# Mutating a nanobody against a Nocardioidaceae anti-anti-sigma factor

Target, an anti-anti-sigma factor from Nocardioidaceae (possibly a single domain): MRTPAHVLLHDEAVVTLTEADVAEGTAELRWQLRDLVLSGVRRIVVDVAAIDRLPSTTLAALLSAHRACRARGGGVRIRNPNRATLDLLRHTGLHRVFAVEPAPAATDR

Starting nanobody, numbered sequentially along the chain: QVQLVETGGGLVQPGGSLRLSCTASGFDFEDHIMTWYRQAPGKQRELVAVIMGFVDYTNYTDSVRGRFTISRDNTKNMVYLQMNSLKPEDTAVYYCNVLYDDSWGQGTQVTVSS

Modelled complex:
Amino acid sequence: MRTPAHVLLHDEAVVTLTEADVAEGTAELRWQLRDLVLSGVRRIVVDVAAIDRLPSTTLAALLSAHRACRARGGGVRIRNPNRATLDLLRHTGLHRVFAVEPAPAATDR
Amino acid sequence: QVQLVETGGGLVQPGGSLRLSCTASGFDFEDHIMTWYRQAPGKQRELVAVIMGFVDYTNYTDSVRGRFTISRDNTKNMVYLQMNSLKPEDTAVYYCNVLYDDSWGQGTQVTVSS
């Protein structure tokens, strides 16, 4: 049957963005993120490894989803940002809002 | 094509106020993050303020926080910068822009001098 760990894993979703996803504007992404939150997801991991330059409209959509998740005790995390994405987050002040993963490995052995 | 026209600059005494305006065209204004930048003589262009379109979010560089207010009117495609308690170090050419866009207007000069 299920265990407590399985219940916790079911409230997280991973959304992987492609250049095509961000090039077409944000309407479908905003609907997808909204549907995830309405379905009970509290934590959304957005993987941006494939994105060279994250558009500002995409960033606004991620913040909207983050606030919806925060209302349920969760949030949006940004996975695999390149340097340009990290600079964008710092430039807008959103580095204080979104958690980023992986963190720089300061103690990597 | 993105077009940006800044107005409202001028000469003002320290402690005074100015309201800058920016008219934007050539893109879907409501969806974009709008910014104000400034460039003082001999310095690099620096971010002053940012405002999102469909999400209620603003942010400011520390040197202007509490003195400047960015706002927008999506029905008129306009961005504003209300500048209060102006200081000589605020002297610069001010530009509005779409975040991460290479298109720049002429800017508007703000000079704060006694």

All structures and outcomes described here were computed, and none was measured in an experiment.

## Round 1: D56G

The D56G variant was predicted to bind more weakly than the starting design, which remained the template (the best design so far). The binder's Asp56, in CDR2, hydrogen-bonded through its backbone to the target's Arg67. Glycine kept that bond, but the binder's Asn59 stopped packing on the target's Thr92. A floppier loop, or the loss of negative charge near the arginine, may have been the cost.

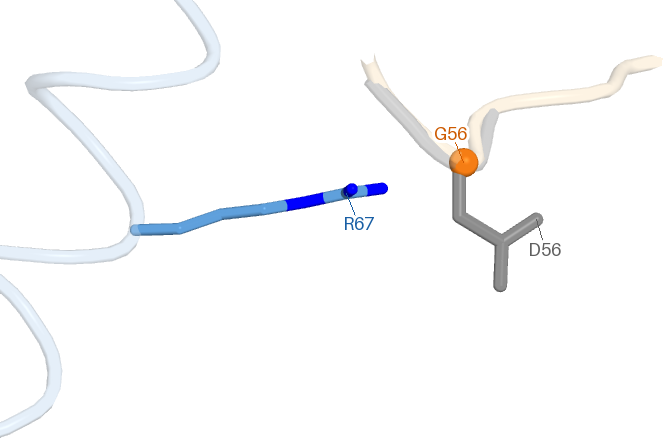
D56G beside the target's Arg67, with the old side chain in gray, the new in orange and target residues in blue. Each close-up shows one of several predicted models, with close polar atoms joined by dashes; only those that persist from model to model count as bonds in the text.

## Round 2: V55Y

V55Y in CDR2 sent predicted binding far below the template's and was discarded. Valine had rested against the target's helical Leu63, Ser64 and Arg67. The tyrosine variant could not be docked reliably, perhaps because its ring needed more room than the helix face allowed.

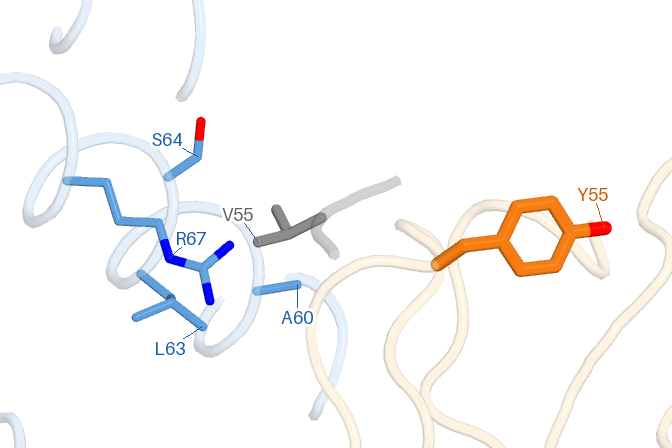
V55Y laid onto the earlier design's pose, near the target's Leu63, Ser64 and Arg67.

## Round 3: F54G

Here F54G raised predicted binding and became the template. Phenylalanine in CDR2 had packed on the target's Arg30 and Ala60, whereas glycine only grazed Arg30. Meanwhile, the binder's Met52 reached the target's Leu94. Removing the ring may have let the loop settle more comfortably.

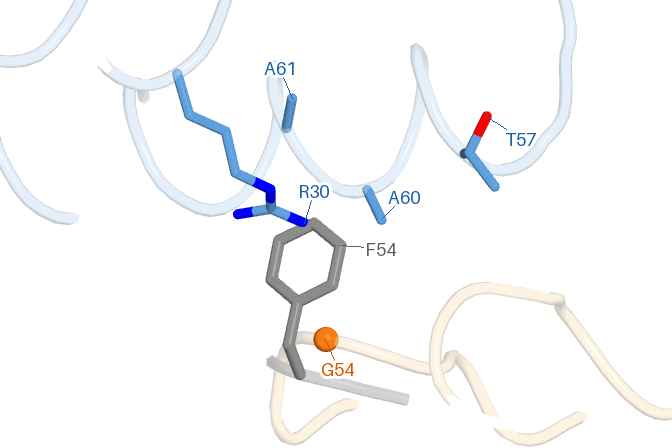
F54G with the target's Arg30, Thr57 and Ala60.

## Round 4: I33D

Set against the template, the I33D variant was a much weaker binder in the prediction and was dropped. Isoleucine in CDR1 had packed on the target's Ser56, but no dependable complex emerged with aspartate. Burying a carboxylate without a compensating charge is costly, and that may have been the obstacle.

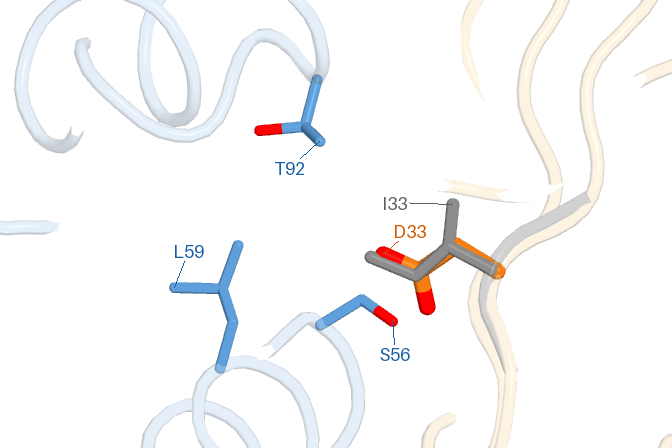
I33D overlaid on the earlier design's pose, near the target's Ser56, Leu59 and Thr92.

## Round 5: G53P

G53P lifted predicted binding far above the template's and was carried forward. Glycine in CDR2 had only brushed the target's Arg30 and Ala60, while proline packed on its Ser56. The gain came although the binder's Leu99 and Tyr100 lost their packing on the target's Leu88 and Arg53, respectively. Proline restricts the backbone, so it plausibly held the loop in a shape suited to the target.

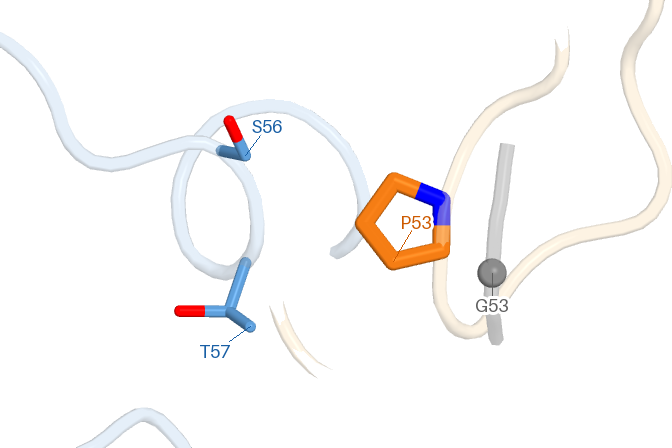
G53P beside the target's Ser56 and Thr57.

## Round 6: L99Y

Here L99Y strengthened predicted binding and joined the template. Leucine in CDR3 had packed on the target's His91. Tyrosine kept that contact, packed on the target's Leu88 and hydrogen-bonded to its backbone. The binder's Tyr100 gave up Leu88 and returned to the target's Arg53, while the binder's Thr35 gained packing and a hydrogen bond with His91. A ring with a polar tip seemed well matched to this partly greasy, partly polar patch.

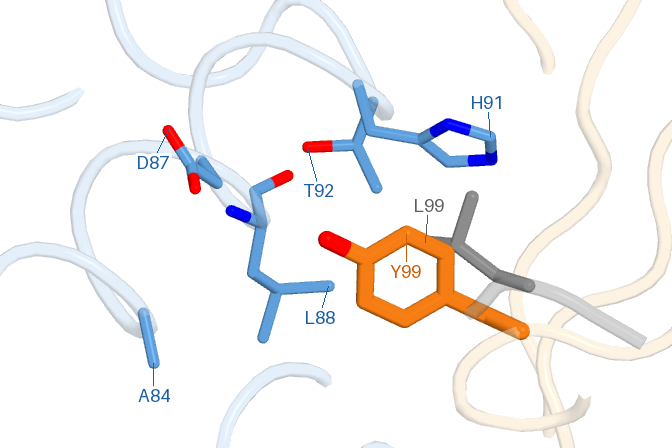
L99Y with the target's Leu88, His91 and Thr92.

## Round 7: I33Y

The I33Y variant was expected to bind far more weakly than the template and was not kept. In place of isoleucine's contact with the target's Ser56, tyrosine packed on Leu88, His91 and Thr92. Both it and the binder's Tyr37 hydrogen-bonded to His91. However, the binder's Thr35 lost its bond to His91, and Tyr99 lost its bond to the Leu88 backbone. The bulky ring apparently disrupted an arrangement worth more than the new contacts.

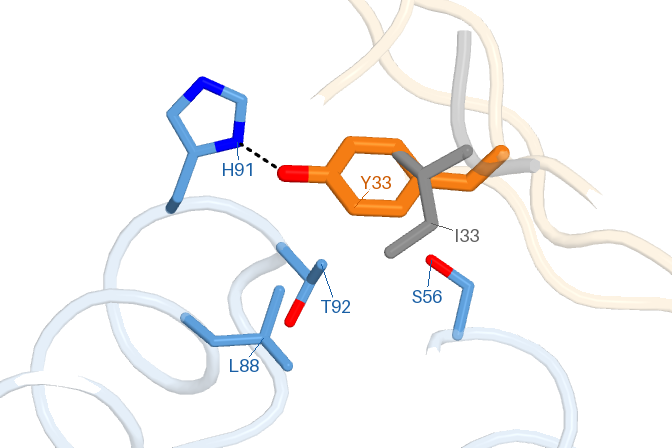
I33Y among the target's Ser56, Leu88, His91 and Thr92.

## Round 8: Y57P

With Y57P in CDR2, predicted binding fell steeply, so the template stood. Tyrosine had packed on the target's Leu63, Thr92 and Leu94 and hydrogen-bonded to the Thr92 backbone. Proline held only the leucines.

Elsewhere, the binder's Thr35 left the target's His91, and its Gly54 lost a backbone hydrogen bond to the target's Arg30. New contacts, including a salt bridge from the binder's Asp56 to the target's Arg67, did not compensate. Either the missing bond to Thr92 or a distorted loop could have been responsible.

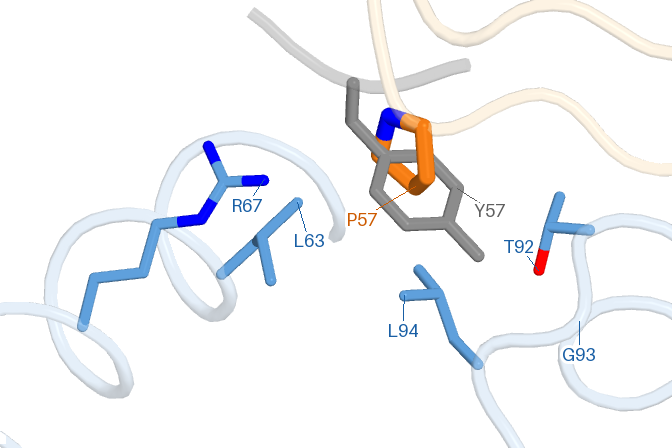
Y57P with the target's Leu63, Arg67, Thr92 and Leu94.

## Round 9: Y57L

Here Y57L sharply lowered predicted binding and was set aside. Like proline, leucine packed on the target's Leu63 and Leu94 without bonding to Thr92, and the binder's Thr35 and Gly54 suffered the same losses. Since leucine does not lock the backbone, the result suggested that hydrophobic packing alone could not replace tyrosine.

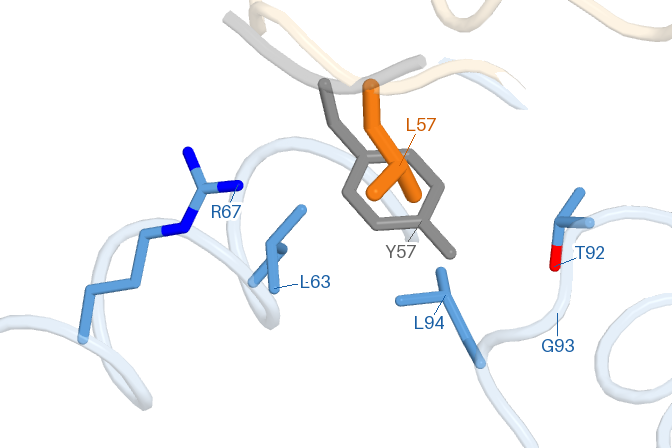
Y57L near the target's Leu63, Thr92 and Leu94.

## Round 10: Y57D

The Y57D variant was modelled as a far weaker binder than the template and was rejected. No trustworthy pose was found for it. Aspartate lacks a ring, normally cannot donate a hydrogen bond, and would probably have put a charge against the target leucines that tyrosine had covered.

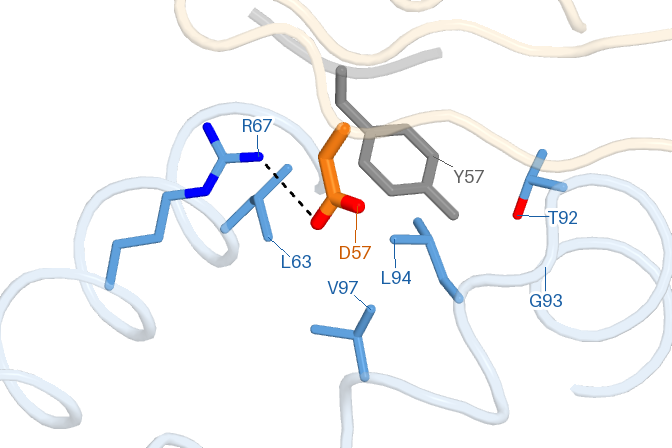
Y57D placed on the earlier design's pose, near the target's Leu63, Thr92 and Leu94.

## Round 11: Y57H

Y57H left predicted binding about level, and the template kept tyrosine. Histidine packed on the target's Leu63 and Leu94 and preserved the hydrogen bond to the Thr92 backbone. The binder's Thr35 and Gly54 lost the same contacts as with proline and leucine, so those losses were unlikely to explain the earlier drops. The series pointed instead to a need for an aromatic ring that could donate a hydrogen bond.

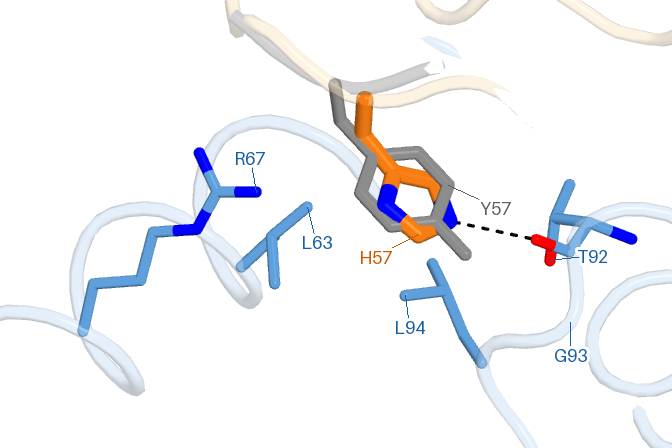
Y57H beside the target's Leu63, Thr92 and Leu94.

## Round 12: T35H

Here T35H reduced predicted binding and was not adopted. Like threonine at this CDR1 position, histidine packed on the target's His91 and hydrogen-bonded to it. Yet the binder's Tyr99 lost its bond to the backbone of the target's Leu88, as it had with I33Y. The larger side chain may have nudged Tyr99 out of position.

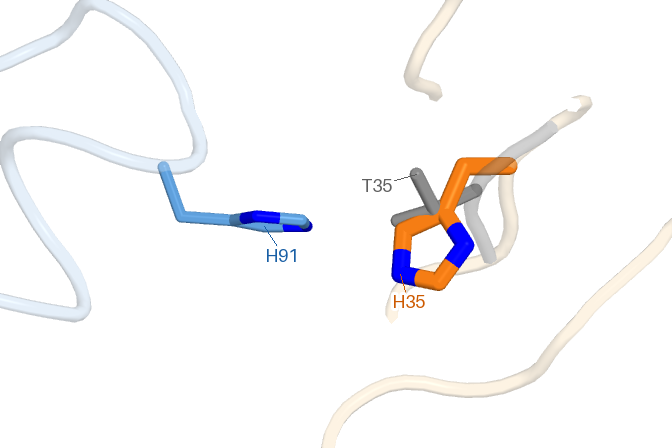
T35H next to the target's His91.

## Round 13: I33L

The I33L variant was predicted to bind about as well as the template, which stayed unchanged. Leucine packed on the target's His91 and Thr92 instead of Ser56. The binder's Pro53 gained contact with the target's Thr57, while its Tyr100 lost a hydrogen bond to the backbone of the target's Leu54. Alongside aspartate and tyrosine, this suggested that position 33 suited a medium-sized aliphatic side chain.

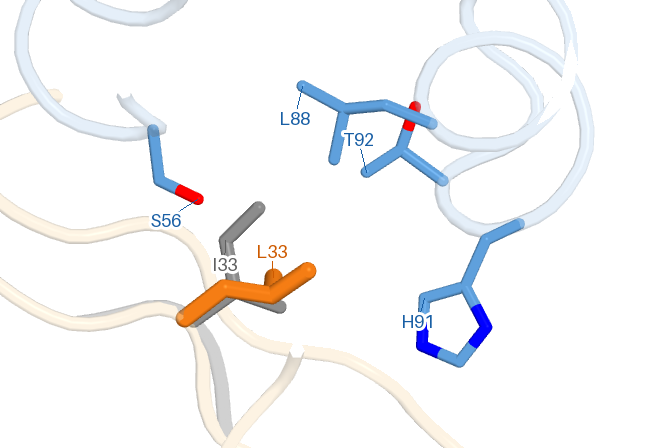
I33L with the target's Ser56, His91 and Thr92.

## Round 14: M52K

M52K in CDR2 drove predicted binding far down and was discarded. Methionine had packed on the target's Leu59 and Ala60, and the lysine variant yielded no convincing complex. The two side chains are similarly long and flexible, so the likely problem was a positive charge against a nonpolar surface.

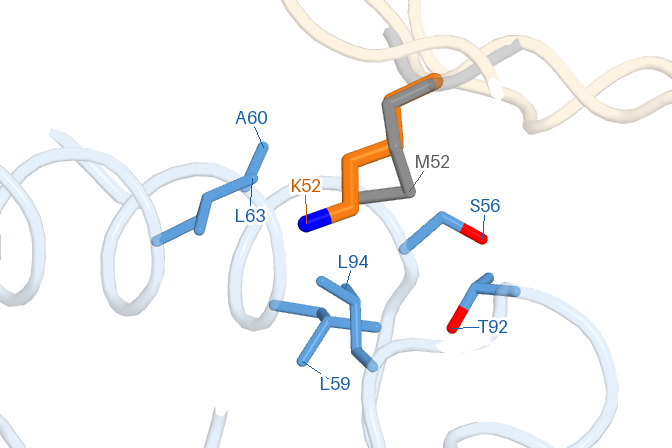
M52K superimposed on the earlier design's pose, near the target's Leu59, Ala60 and Leu63.

## Round 15: G54L

Here G54L held predicted binding roughly steady, and glycine stayed in the template. Leucine packed on the target's Thr57, replacing glycine's backbone hydrogen bond to Arg30 in what looked like an even trade. Position 54 could therefore accept some bulk, at least beside the binder's Pro53, which had been absent when phenylalanine was removed.

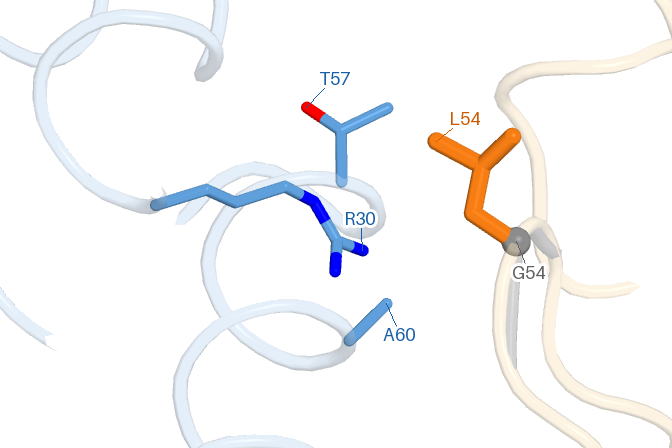
G54L with the target's Arg30, Thr57 and Ala60.

## Round 16: N59D

The N59D variant was computed to be about equivalent to the template and was not carried forward. Asparagine in CDR2 had hydrogen-bonded to the backbone of the target's Thr92, whereas aspartate formed a salt bridge with the target's Arg96. The new pairing may simply have offset the lost bond.

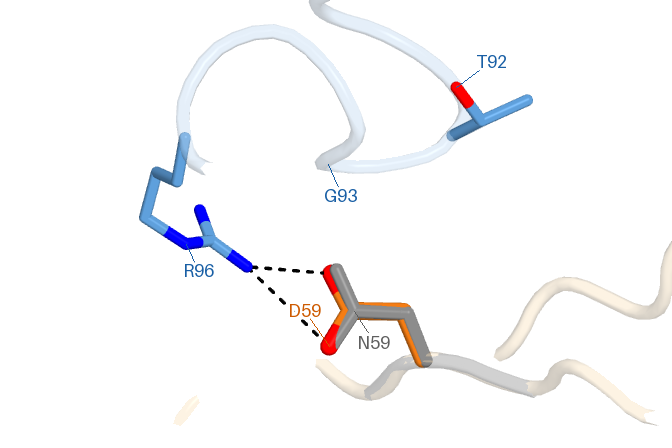
N59D near the target's Thr92 and Arg96.

## The final design

The best design combined G53P, F54G and L99Y. It was predicted to bind far better than the starting nanobody, with a confidently modelled interface.

Final sequence: QVQLVETGGGLVQPGGSLRLSCTASGFDFEDHIMTWYRQAPGKQRELVAVIMPGVDYTNYTDSVRGRFTISRDNTKNMVYLQMNSLKPEDTAVYYCNVYYDDSWGQGTQVTVSS

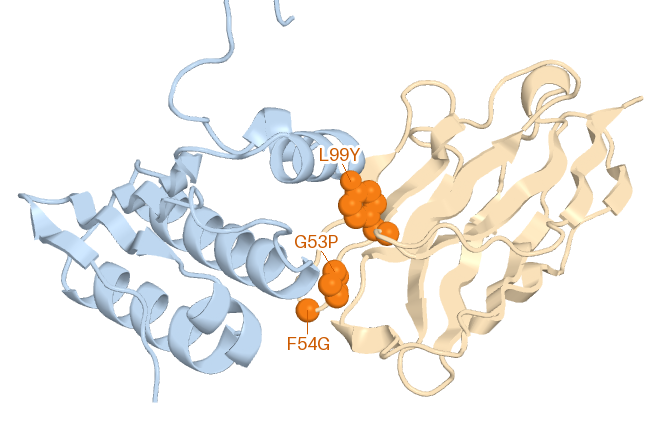
The final complex, with the target in pale blue, the binder in pale orange and side chains that differ from the start as orange spheres.

## What this target wants from a binder

The predictions favored a CDR2 fitted closely to the target's largely helical surface. On the binder, that meant nonpolar Met52 against the target's Leu59 and Ala60, rigid Pro53 against Ser56, and compact Val55 against Ala60 and Leu63. Binder position 57 called for a hydrogen-bond-donating ring, tyrosine or histidine, to cover the target's Leu63 and Leu94 and reach the Thr92 backbone. Aspartate was preferred to glycine at binder position 56, near the target's Arg67.

Around the target's Leu88 and His91, the predictions favored the binder's Tyr99, with small, polar Thr35 nearby and isoleucine or leucine at 33. There was also latitude for glycine or leucine at binder position 54, and asparagine or aspartate at 59.

They disfavored the charges tried at binder positions 33, 52 and 57, bulky rings at 33, 35 and 55, and purely aliphatic residues at 57. Additional contacts did not guarantee better predicted binding, especially when the binder's Tyr57 or Tyr99 hydrogen bond to the target's backbone was lost.